Design review: a minibinder against a DUF7660 domain-containing protein

The target was a DUF7660 domain-containing protein from Eubacteriales.

Target sequence: MENPVEQINNIANMDDFLNFVVRLAMDSKEHPEEWANTTITDYLGQMASWVDDCSVFDDTVDWEKVDYKTFAKILYMGKIYE

Starting binder: SNEFTEEELELIEKLYKLMPELFEEVKKIVNGNKDMSKLTEEQLEIIIRALVRASNITIDNPSLLSHKEFIVLQKAIKRLIKVYKAKKAAREAQ

A model of the two together, with the target as the first chain:
């Protein structure tokens, strides 16, 4: 998946977010060797782990107002967080 | 091993150069001890918070770190939080 952080930064609306999710799903098929978490259980578990970790140590983010960019970041961490 | 890896030390040095105010104390802590397990909870928290902040800044400015460096950043955060939680659990079990 090329420049995922740049794509996350450029998310401005629902359509941009949906495009990111579709690209992430295709990336799992096309580049599985780049994924730290290759089962549904591991992927969801690491998404939850990252959110739990980040929310404890990041007081600069408004966790009551999760926007599409933050949601996309969470989904991407399911790929890479281990 | 609970020692900072070469990749992690290189990343911290780069982050210090890019954001010196955020990483000044982190660099002092890391230069004083390369073994994460020997750091205090307070020292670990300082490092973790700075790295988490750098993660968010990188989302806002994607050219700040390469993708490889961004992955090293996330791995470092996880390793440090694991050490922090282990120390906290041991202290609370007393």
């Amino acid at each position: 998946m090329e420049n995922p952080v740049e794509q996350i930064n450029n998310i401005a609306n629902m359509d941009d977010f949906l495009n990111f999710v579709v690209r992430l799903a295709m990336d799992s098929k096309e580049h599985p060797e780049e994924w730290a978490n290759t089962t549904i259980t591991d992927y969801l578990g690491q998404m939850a782990s990252w959110v739990d970790d980040c929310s404890v140590f990041d007081d600069t983010v408004d966790w009551e107002k999760v926007d599409y960019k933050t949601f996309a970041k969470i989904l991407y961490m399911g790929k890479i967080y281990e | 091993s609970n020692e900072f890896t070469e990749e992690e030390l290189e990343l911290i040095e780069k982050l210090y150069k890019l954001m010196p105010e955020l990483f000044e104390e982190v660099k002092k802590i890391v230069n004083g001890n390369k073994d994460m397990s020997k750091l205090t909870e307070e020292q670990l928290e300082i490092i973790i918070r700075a790295l988490v902040r750098a993660s968010n800044i990188t989302i806002d400015n994607p050219s700040l770190l390469s993708h490889k460096e961004f992955i090293v950043l996330q791995k470092a955060i996880k390793r440090l939080i694991k050490v922090y939680k282990a120390k906290k659990a041991a202290r609370e079990a007393q």

Every structure and effect on binding described here was predicted by computation, and none was measured.

1. The first step combined p.Ile48Lys in binder helix 3 with p.Lys78Met and p.Lys85Leu in helix 4. Ile48 had rested on target Phe57. Lys78 had hydrogen-bonded to target Gln46 and Ser49 and touched Tyr81 and Glu82, while Lys85 had paired with target Asp52 and Asp53. The design scored far below the start, and no reliable complex emerged. Charging a hydrophobic contact and removing two charged ones could each have contributed.

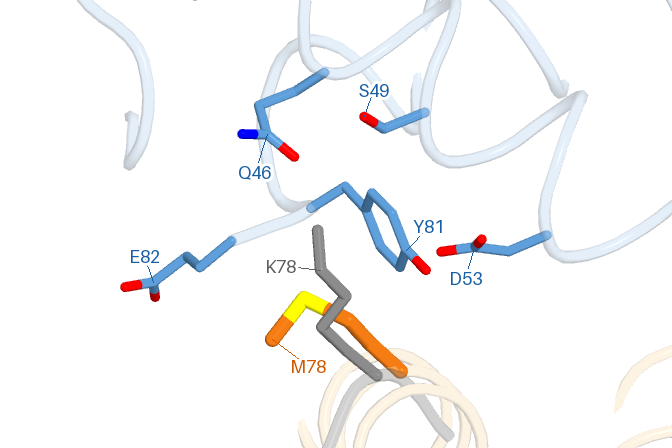
Binder p.Lys78Met near target Gln46, Ser49, Asp53, Tyr81 and Glu82, with the old side chain gray, the new one orange and target residues blue. Only one of the repeated predictions is pictured each time, with dashes for its possible hydrogen bonds; some don't hold up in repeat predictions, and the text doesn't count them.

2. The mutation p.Ile81Leu changed a helix 4 residue that lay against target Asp53 and Phe57. It ranked far lower than the incumbent, still the starting design. Leucine kept both contacts, but binder Lys85 lost its salt bridge to target Asp52. Since the two side chains are isomers, shape was the likely issue.

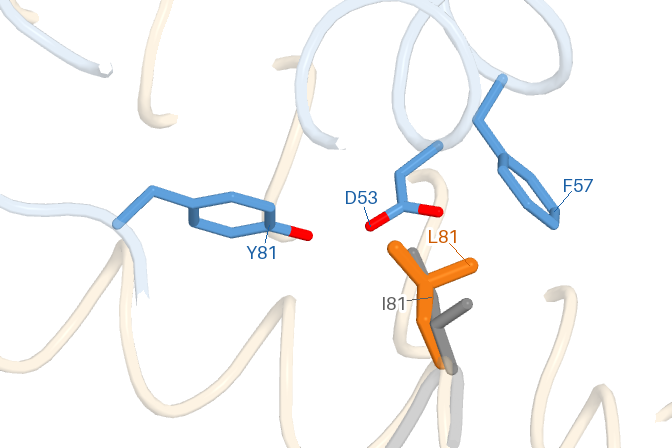
Binder p.Ile81Leu with target Asp53, Phe57 and Tyr81.

3. In helix 4, p.Lys75Asn replaced a lysine that formed a salt bridge with target Glu82. The modelled interface deteriorated. Short and neutral, asparagine made no lasting contact, probably lacking both the reach and the charge for Glu82. Binder Phe70 also left target Met77, and binder Lys78 lost its bond to target Ser49.

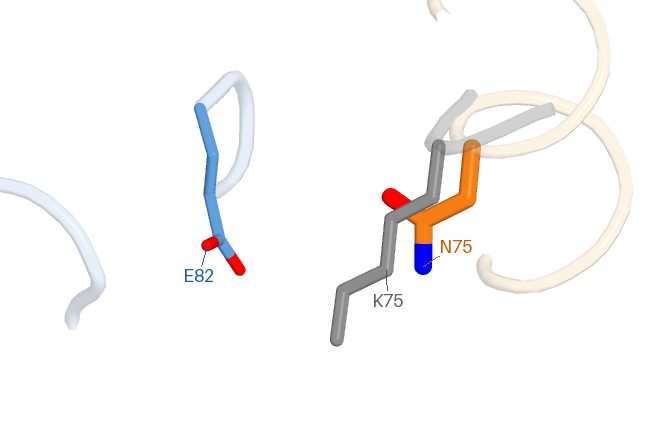
Binder p.Lys75Asn beside target Glu82.

4. Binder Ile71 in helix 4, which only grazed target Ile80, was changed by p.Ile71Arg. This design scored above the start and became the incumbent. Arginine lay against target Ile80, hydrogen-bonded to the Glu34 backbone and formed a salt bridge with Glu82. Its long stem and charged tip apparently suited a hydrophobic spot bordered by acids, outweighing contacts lost by binder Ser55, Pro62 and His67.

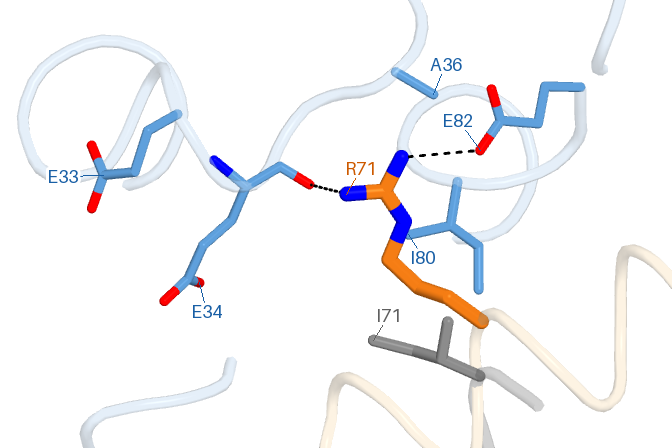
Binder p.Ile71Arg among target Glu33, Glu34, Ala36, Ile80 and Glu82.

5. With Arg71 in place, p.Ile81Leu was applied to the isoleucine touching target Asp53 and Phe57. By the model, the result was far less likely to bind. Leucine again held both contacts, and binder Lys85 again lost target Asp52. New contacts from binder Val52 to target Cys54 and binder Asp60 to target Lys73 did not compensate. The repeat suggested sensitivity to side-chain branching, although the contacts left the size of the drop unexplained.

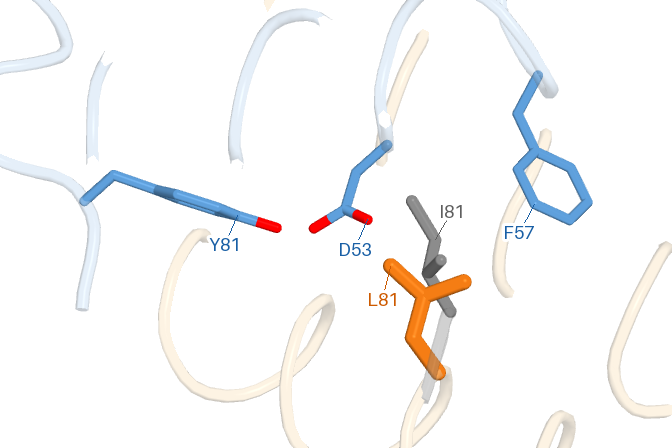
Binder p.Ile81Leu alongside target Asp53, Phe57 and Tyr81.

6. This step paired p.Glu45Tyr in helix 3 with p.His67Arg in helix 4. Glu45 had touched target Phe57, and His67 had hydrogen-bonded to target Asn3 and leaned on Glu34. The pair ranked lower than the incumbent. Tyr45 stayed on Phe57, while Arg67 touched Asn3 and formed a salt bridge with Glu34. Binder Arg53 gained a bridge to target Asp59, but binder Arg49 lost its hold on Phe57, perhaps displaced by the tyrosine one turn away.

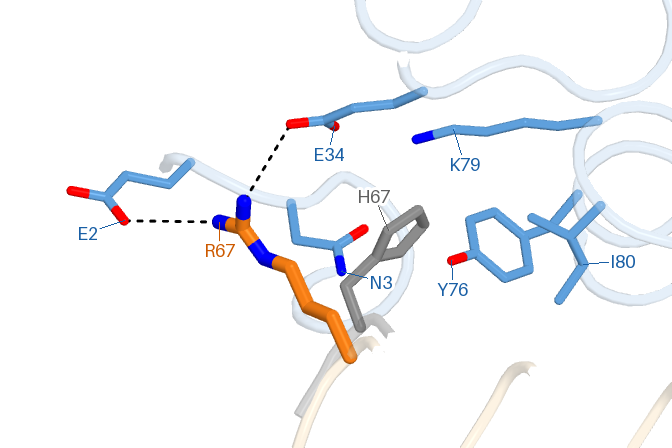
Binder p.His67Arg with target Glu2, Asn3, Glu34, Tyr76, Lys79 and Ile80.

7. Two helix 4 mutations, p.Phe70Trp and p.Ile81Gly, came together. Phe70 had sat against target Tyr76, Met77 and Ile80, and Ile81 against target Asp53 and Phe57. The modelled interface deteriorated sharply, leaving no dependable binding arrangement. Tryptophan may have crowded its patch, or glycine may have left a gap and loosened the helix.

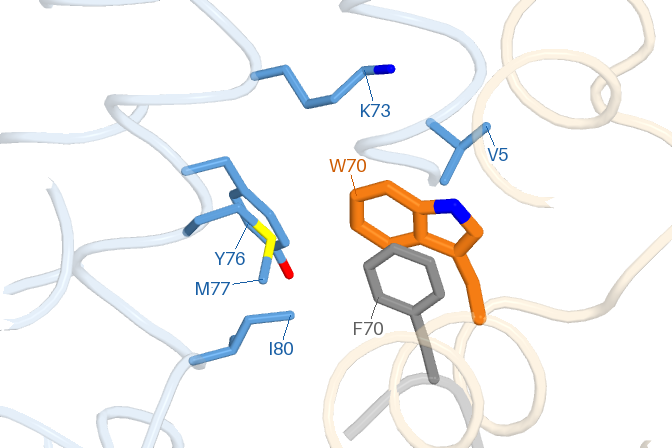
Binder p.Phe70Trp among target Val5, Lys73, Tyr76, Met77 and Ile80.

8. In helix 3, p.Arg49Gln replaced an arginine that lay on target Phe57, hydrogen-bonded to its backbone and paired with Asp59. The variant scored below the incumbent. Glutamine kept the packing but neither polar interaction, and binder Glu45 came away from Phe57. Arginine's length and charge probably both mattered beside this acidic loop.

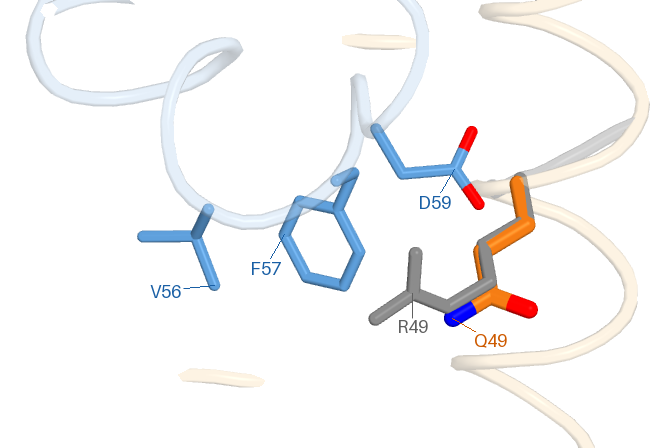
Binder p.Arg49Gln with target Val56, Phe57 and Asp59.

9. The next step joined p.Ile48Pro, p.Arg71Gly and p.Lys78Asn. Ile48 had touched target Phe57; Arg71 had engaged target Glu34, Ile80 and Glu82; and Lys78 had bonded to target Gln46 and touched Tyr81 and Glu82. The design ranked far lower. Pro48 still met Phe57, but Gly71 held nothing, and Asn78 traded the Gln46 bond for one to the Glu82 backbone. Proline and glycine may also have destabilized both helices, so no single cause could be assigned.

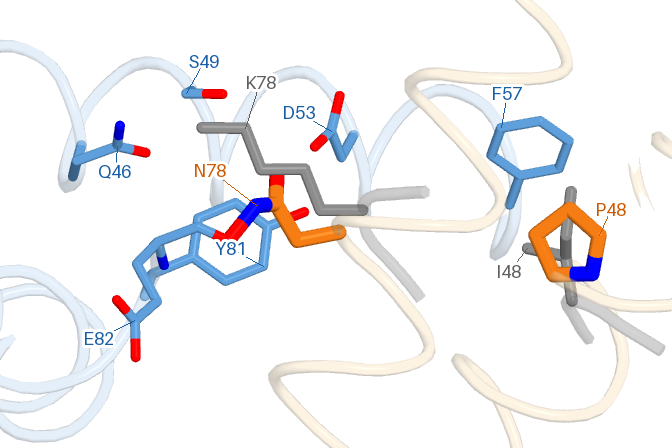
Binder p.Lys78Asn and p.Ile48Pro with target Gln46, Ser49, Asp53, Phe57, Tyr81 and Glu82.

10. Helix 3 received p.Ile48Glu and p.Asp60Glu. Ile48 had rested on target Phe57, while Asp60 had made a backbone hydrogen bond to target Asn9 and a salt bridge with Lys69. The model rated binding far less likely and could not place the binder with confidence. An acid against Phe57, amid the target's aspartates, seemed the likelier cause, though it was not tested alone.

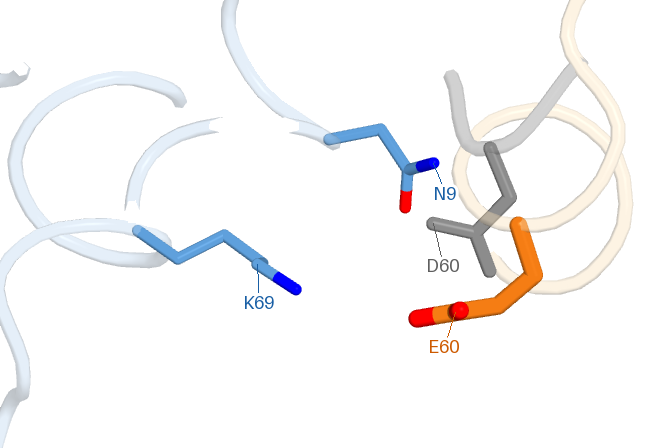
Binder p.Asp60Glu near target Asn9 and Lys69.

11. In helix 4, p.Ile77Pro accompanied p.Lys78Glu. Ile77 had just brushed target Cys54, and Lys78 had contacted target Gln46, Tyr81 and Glu82. The design scored far below the incumbent. Pro77 made no stable contact. Glu78 stayed on Tyr81 and Glu82 and bonded to the latter's backbone, but lost Gln46. Proline in mid-helix and charge reversal beside an acid were both plausible causes.

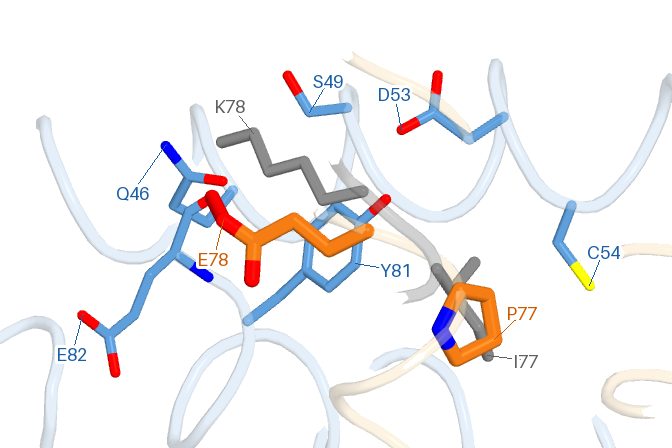
Binder p.Lys78Glu and p.Ile77Pro with target Gln46, Ser49, Asp53, Cys54, Tyr81 and Glu82.

12. The mutations p.His67Gln and p.Lys75Arg altered the histidine contacting target Asn3 and Glu34 and the lysine paired with target Glu82. The result ranked about level with the incumbent, which was retained. Gln67 kept the Asn3 hydrogen bond and Arg75 kept the salt bridge, which probably explained the small difference.

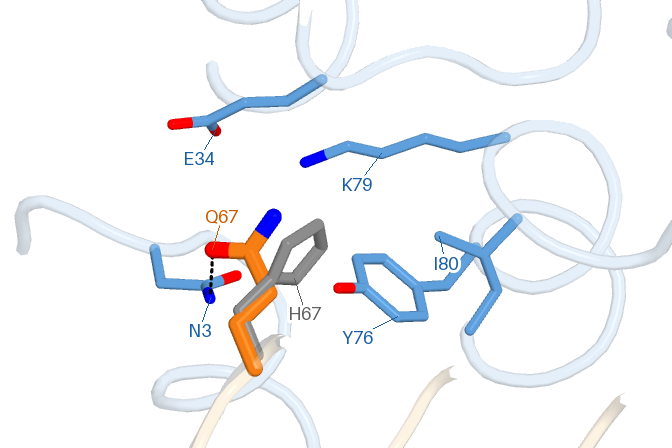
Binder p.His67Gln with target Asn3, Glu34, Tyr76, Lys79 and Ile80.

13. This step combined p.Val52Phe in helix 3 with p.His67Asn. Val52 had touched target Phe57 and Asp58, and His67 target Asn3 and Glu34. The modelled interface improved, and both mutations were carried forward. Phe52 kept valine's contacts and added target Trp50, Asp53 and Cys54, while Asn67 settled on target Pro4. The ring plausibly filled unused space, though its contribution was not isolated. The gain came despite binder Arg71 losing target Glu82 and nearing the like-charged Lys79, and binder Lys85 losing target Asp52.

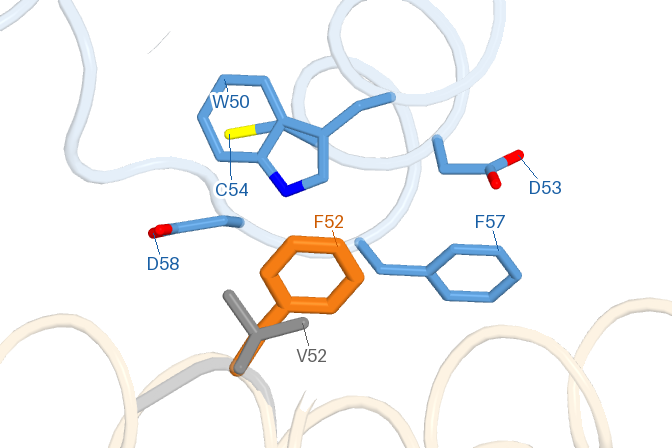
Binder p.Val52Phe among target Trp50, Asp53, Cys54, Phe57 and Asp58.

14. With p.Lys75Glu, the binder residue salt-bridged to target Glu82 had its charge reversed. The variant ranked far lower than the new incumbent. Glu75 now sat close to Glu82, and repulsion was the likely reason. That fitted the milder loss with neutral asparagine and the tolerance of arginine.

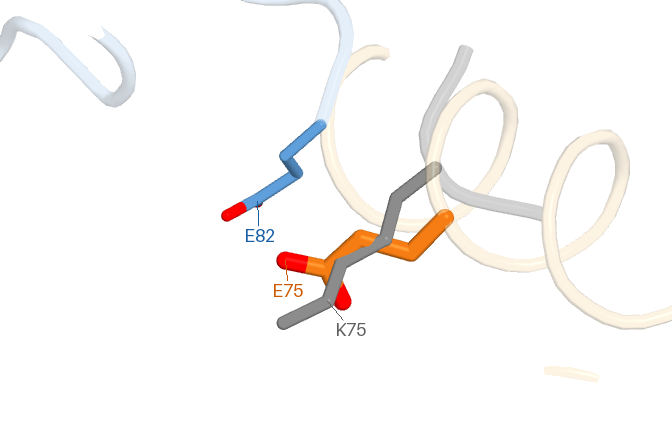
Binder p.Lys75Glu next to target Glu82.

15. The mutations p.Phe52Gly and p.Pro62Ala removed the ring contacting target Trp50, Asp53, Cys54, Phe57 and Asp58, and the loop proline resting on target Val5, Glu6 and Asn9. Predicted binding became far less likely, with no trustworthy placement of the binder. Packing was presumably lost at two separate sites, and the loop may have become more flexible.

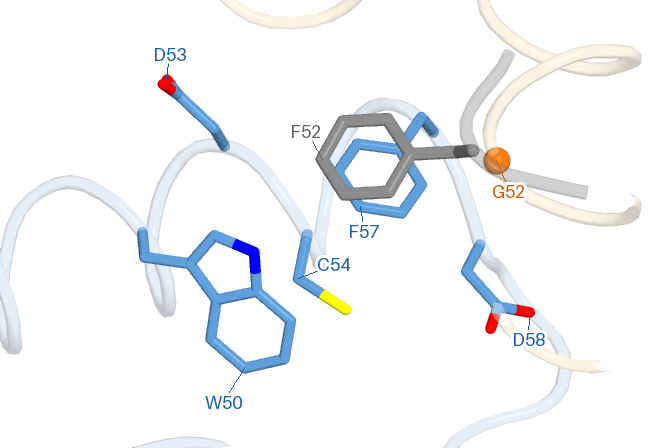
Binder p.Phe52Gly with target Trp50, Asp53, Cys54, Phe57 and Asp58.

16. In helix 4, p.Ile77Arg replaced a residue in only faint contact with target Tyr81. It scored far below the incumbent. Arginine merely skimmed target Trp50 and Tyr81, while binder Asn56 lost its bond to target Lys73 and binder Lys85 regained target Asp52. These shifts explained little, but an unpaired charge between aromatic rings may have been costly.

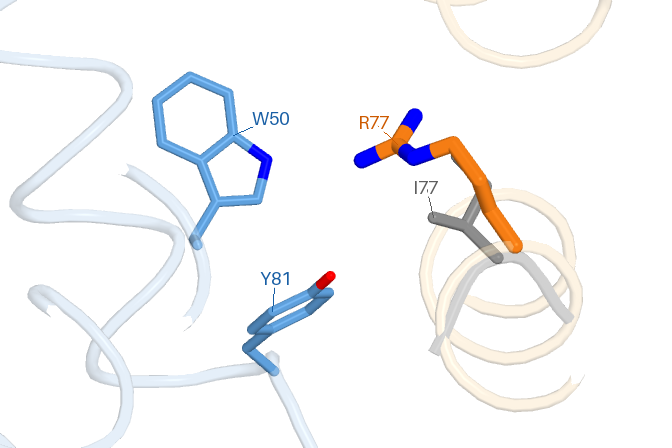
Binder p.Ile77Arg near target Trp50 and Tyr81.

17. Helix 3 received p.Ser55Ala, and helix 4 received p.Lys75Arg and p.Ile81Val. Ser55 had scarcely reached target Lys73, Lys75 had paired with target Glu82, and Ile81 had touched target Asp53 and Phe57. The design ranked higher and became the incumbent. Ala55 made no lasting contact, Arg75 lay against Glu82 without a salt bridge, and Val81 kept both contacts. Binder Ile77, Lys78 and Lys85 gained contacts with target Tyr81, Ser49 and Asp52 respectively, although binder Asn56 lost Lys73. Valine, branched like isoleucine but smaller, may have let the helix sit closer, but no mutation could be credited alone.

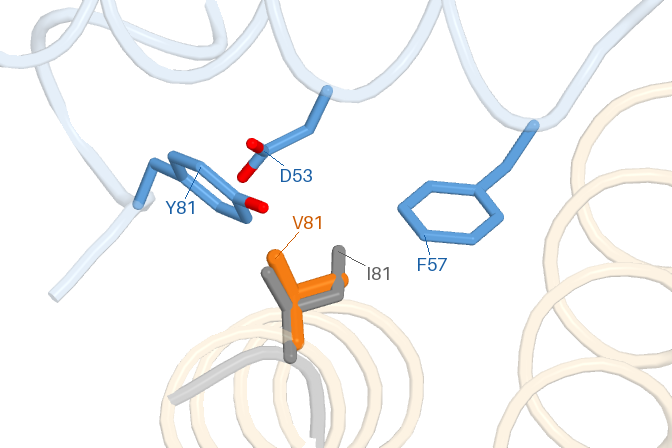
Binder p.Ile81Val with target Asp53, Phe57 and Tyr81.

The design from step 17 was the best overall, scoring far above the start with a confidently predicted interface. It carried p.Val52Phe, p.Ser55Ala, p.His67Asn, p.Ile71Arg, p.Lys75Arg and p.Ile81Val.

Final binder: SNEFTEEELELIEKLYKLMPELFEEVKKIVNGNKDMSKLTEEQLEIIIRALFRAANITIDNPSLLSNKEFRVLQRAIKRLVKVYKAKKAAREAQ

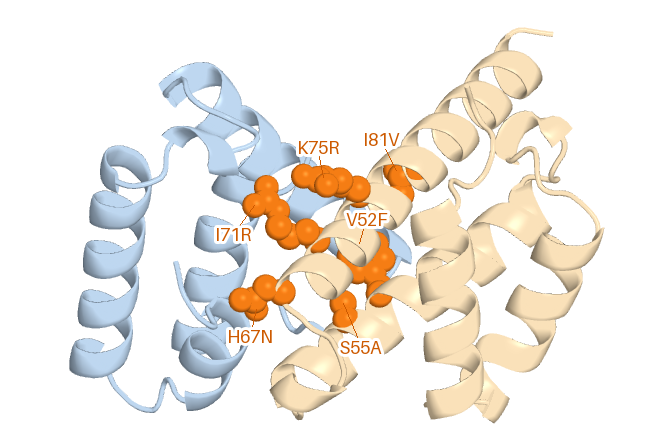
The whole final complex, with the target pale blue, the binder pale orange and side chains that differ from the start as orange spheres.

The predictions favored a binder that enclosed target Phe57, using Ile48, Phe52, Tyr84 and a β-branched valine or isoleucine at 81, with Arg49 bonding to the target backbone and Asp59. Binder Ile59, Pro62 and Phe70 covered a second patch that included target Val5, Ile8, Met77 and Ile80. Around these, the model preferred long, positive side chains: arginine at binder 71, and lysine or arginine at 75 facing target Glu82. Lys78 and Lys85, the latter facing target Asp52 and Asp53, were also retained, though never changed alone. Binder position 67 accepted several polar residues.

The clearest things to avoid in the binder were leucine at 81, arginine at 77, glutamine at 49, and asparagine or especially glutamate at 75. Charge at 48 and proline or glycine within the contact helices also accompanied large predicted losses, but only in combination with other mutations.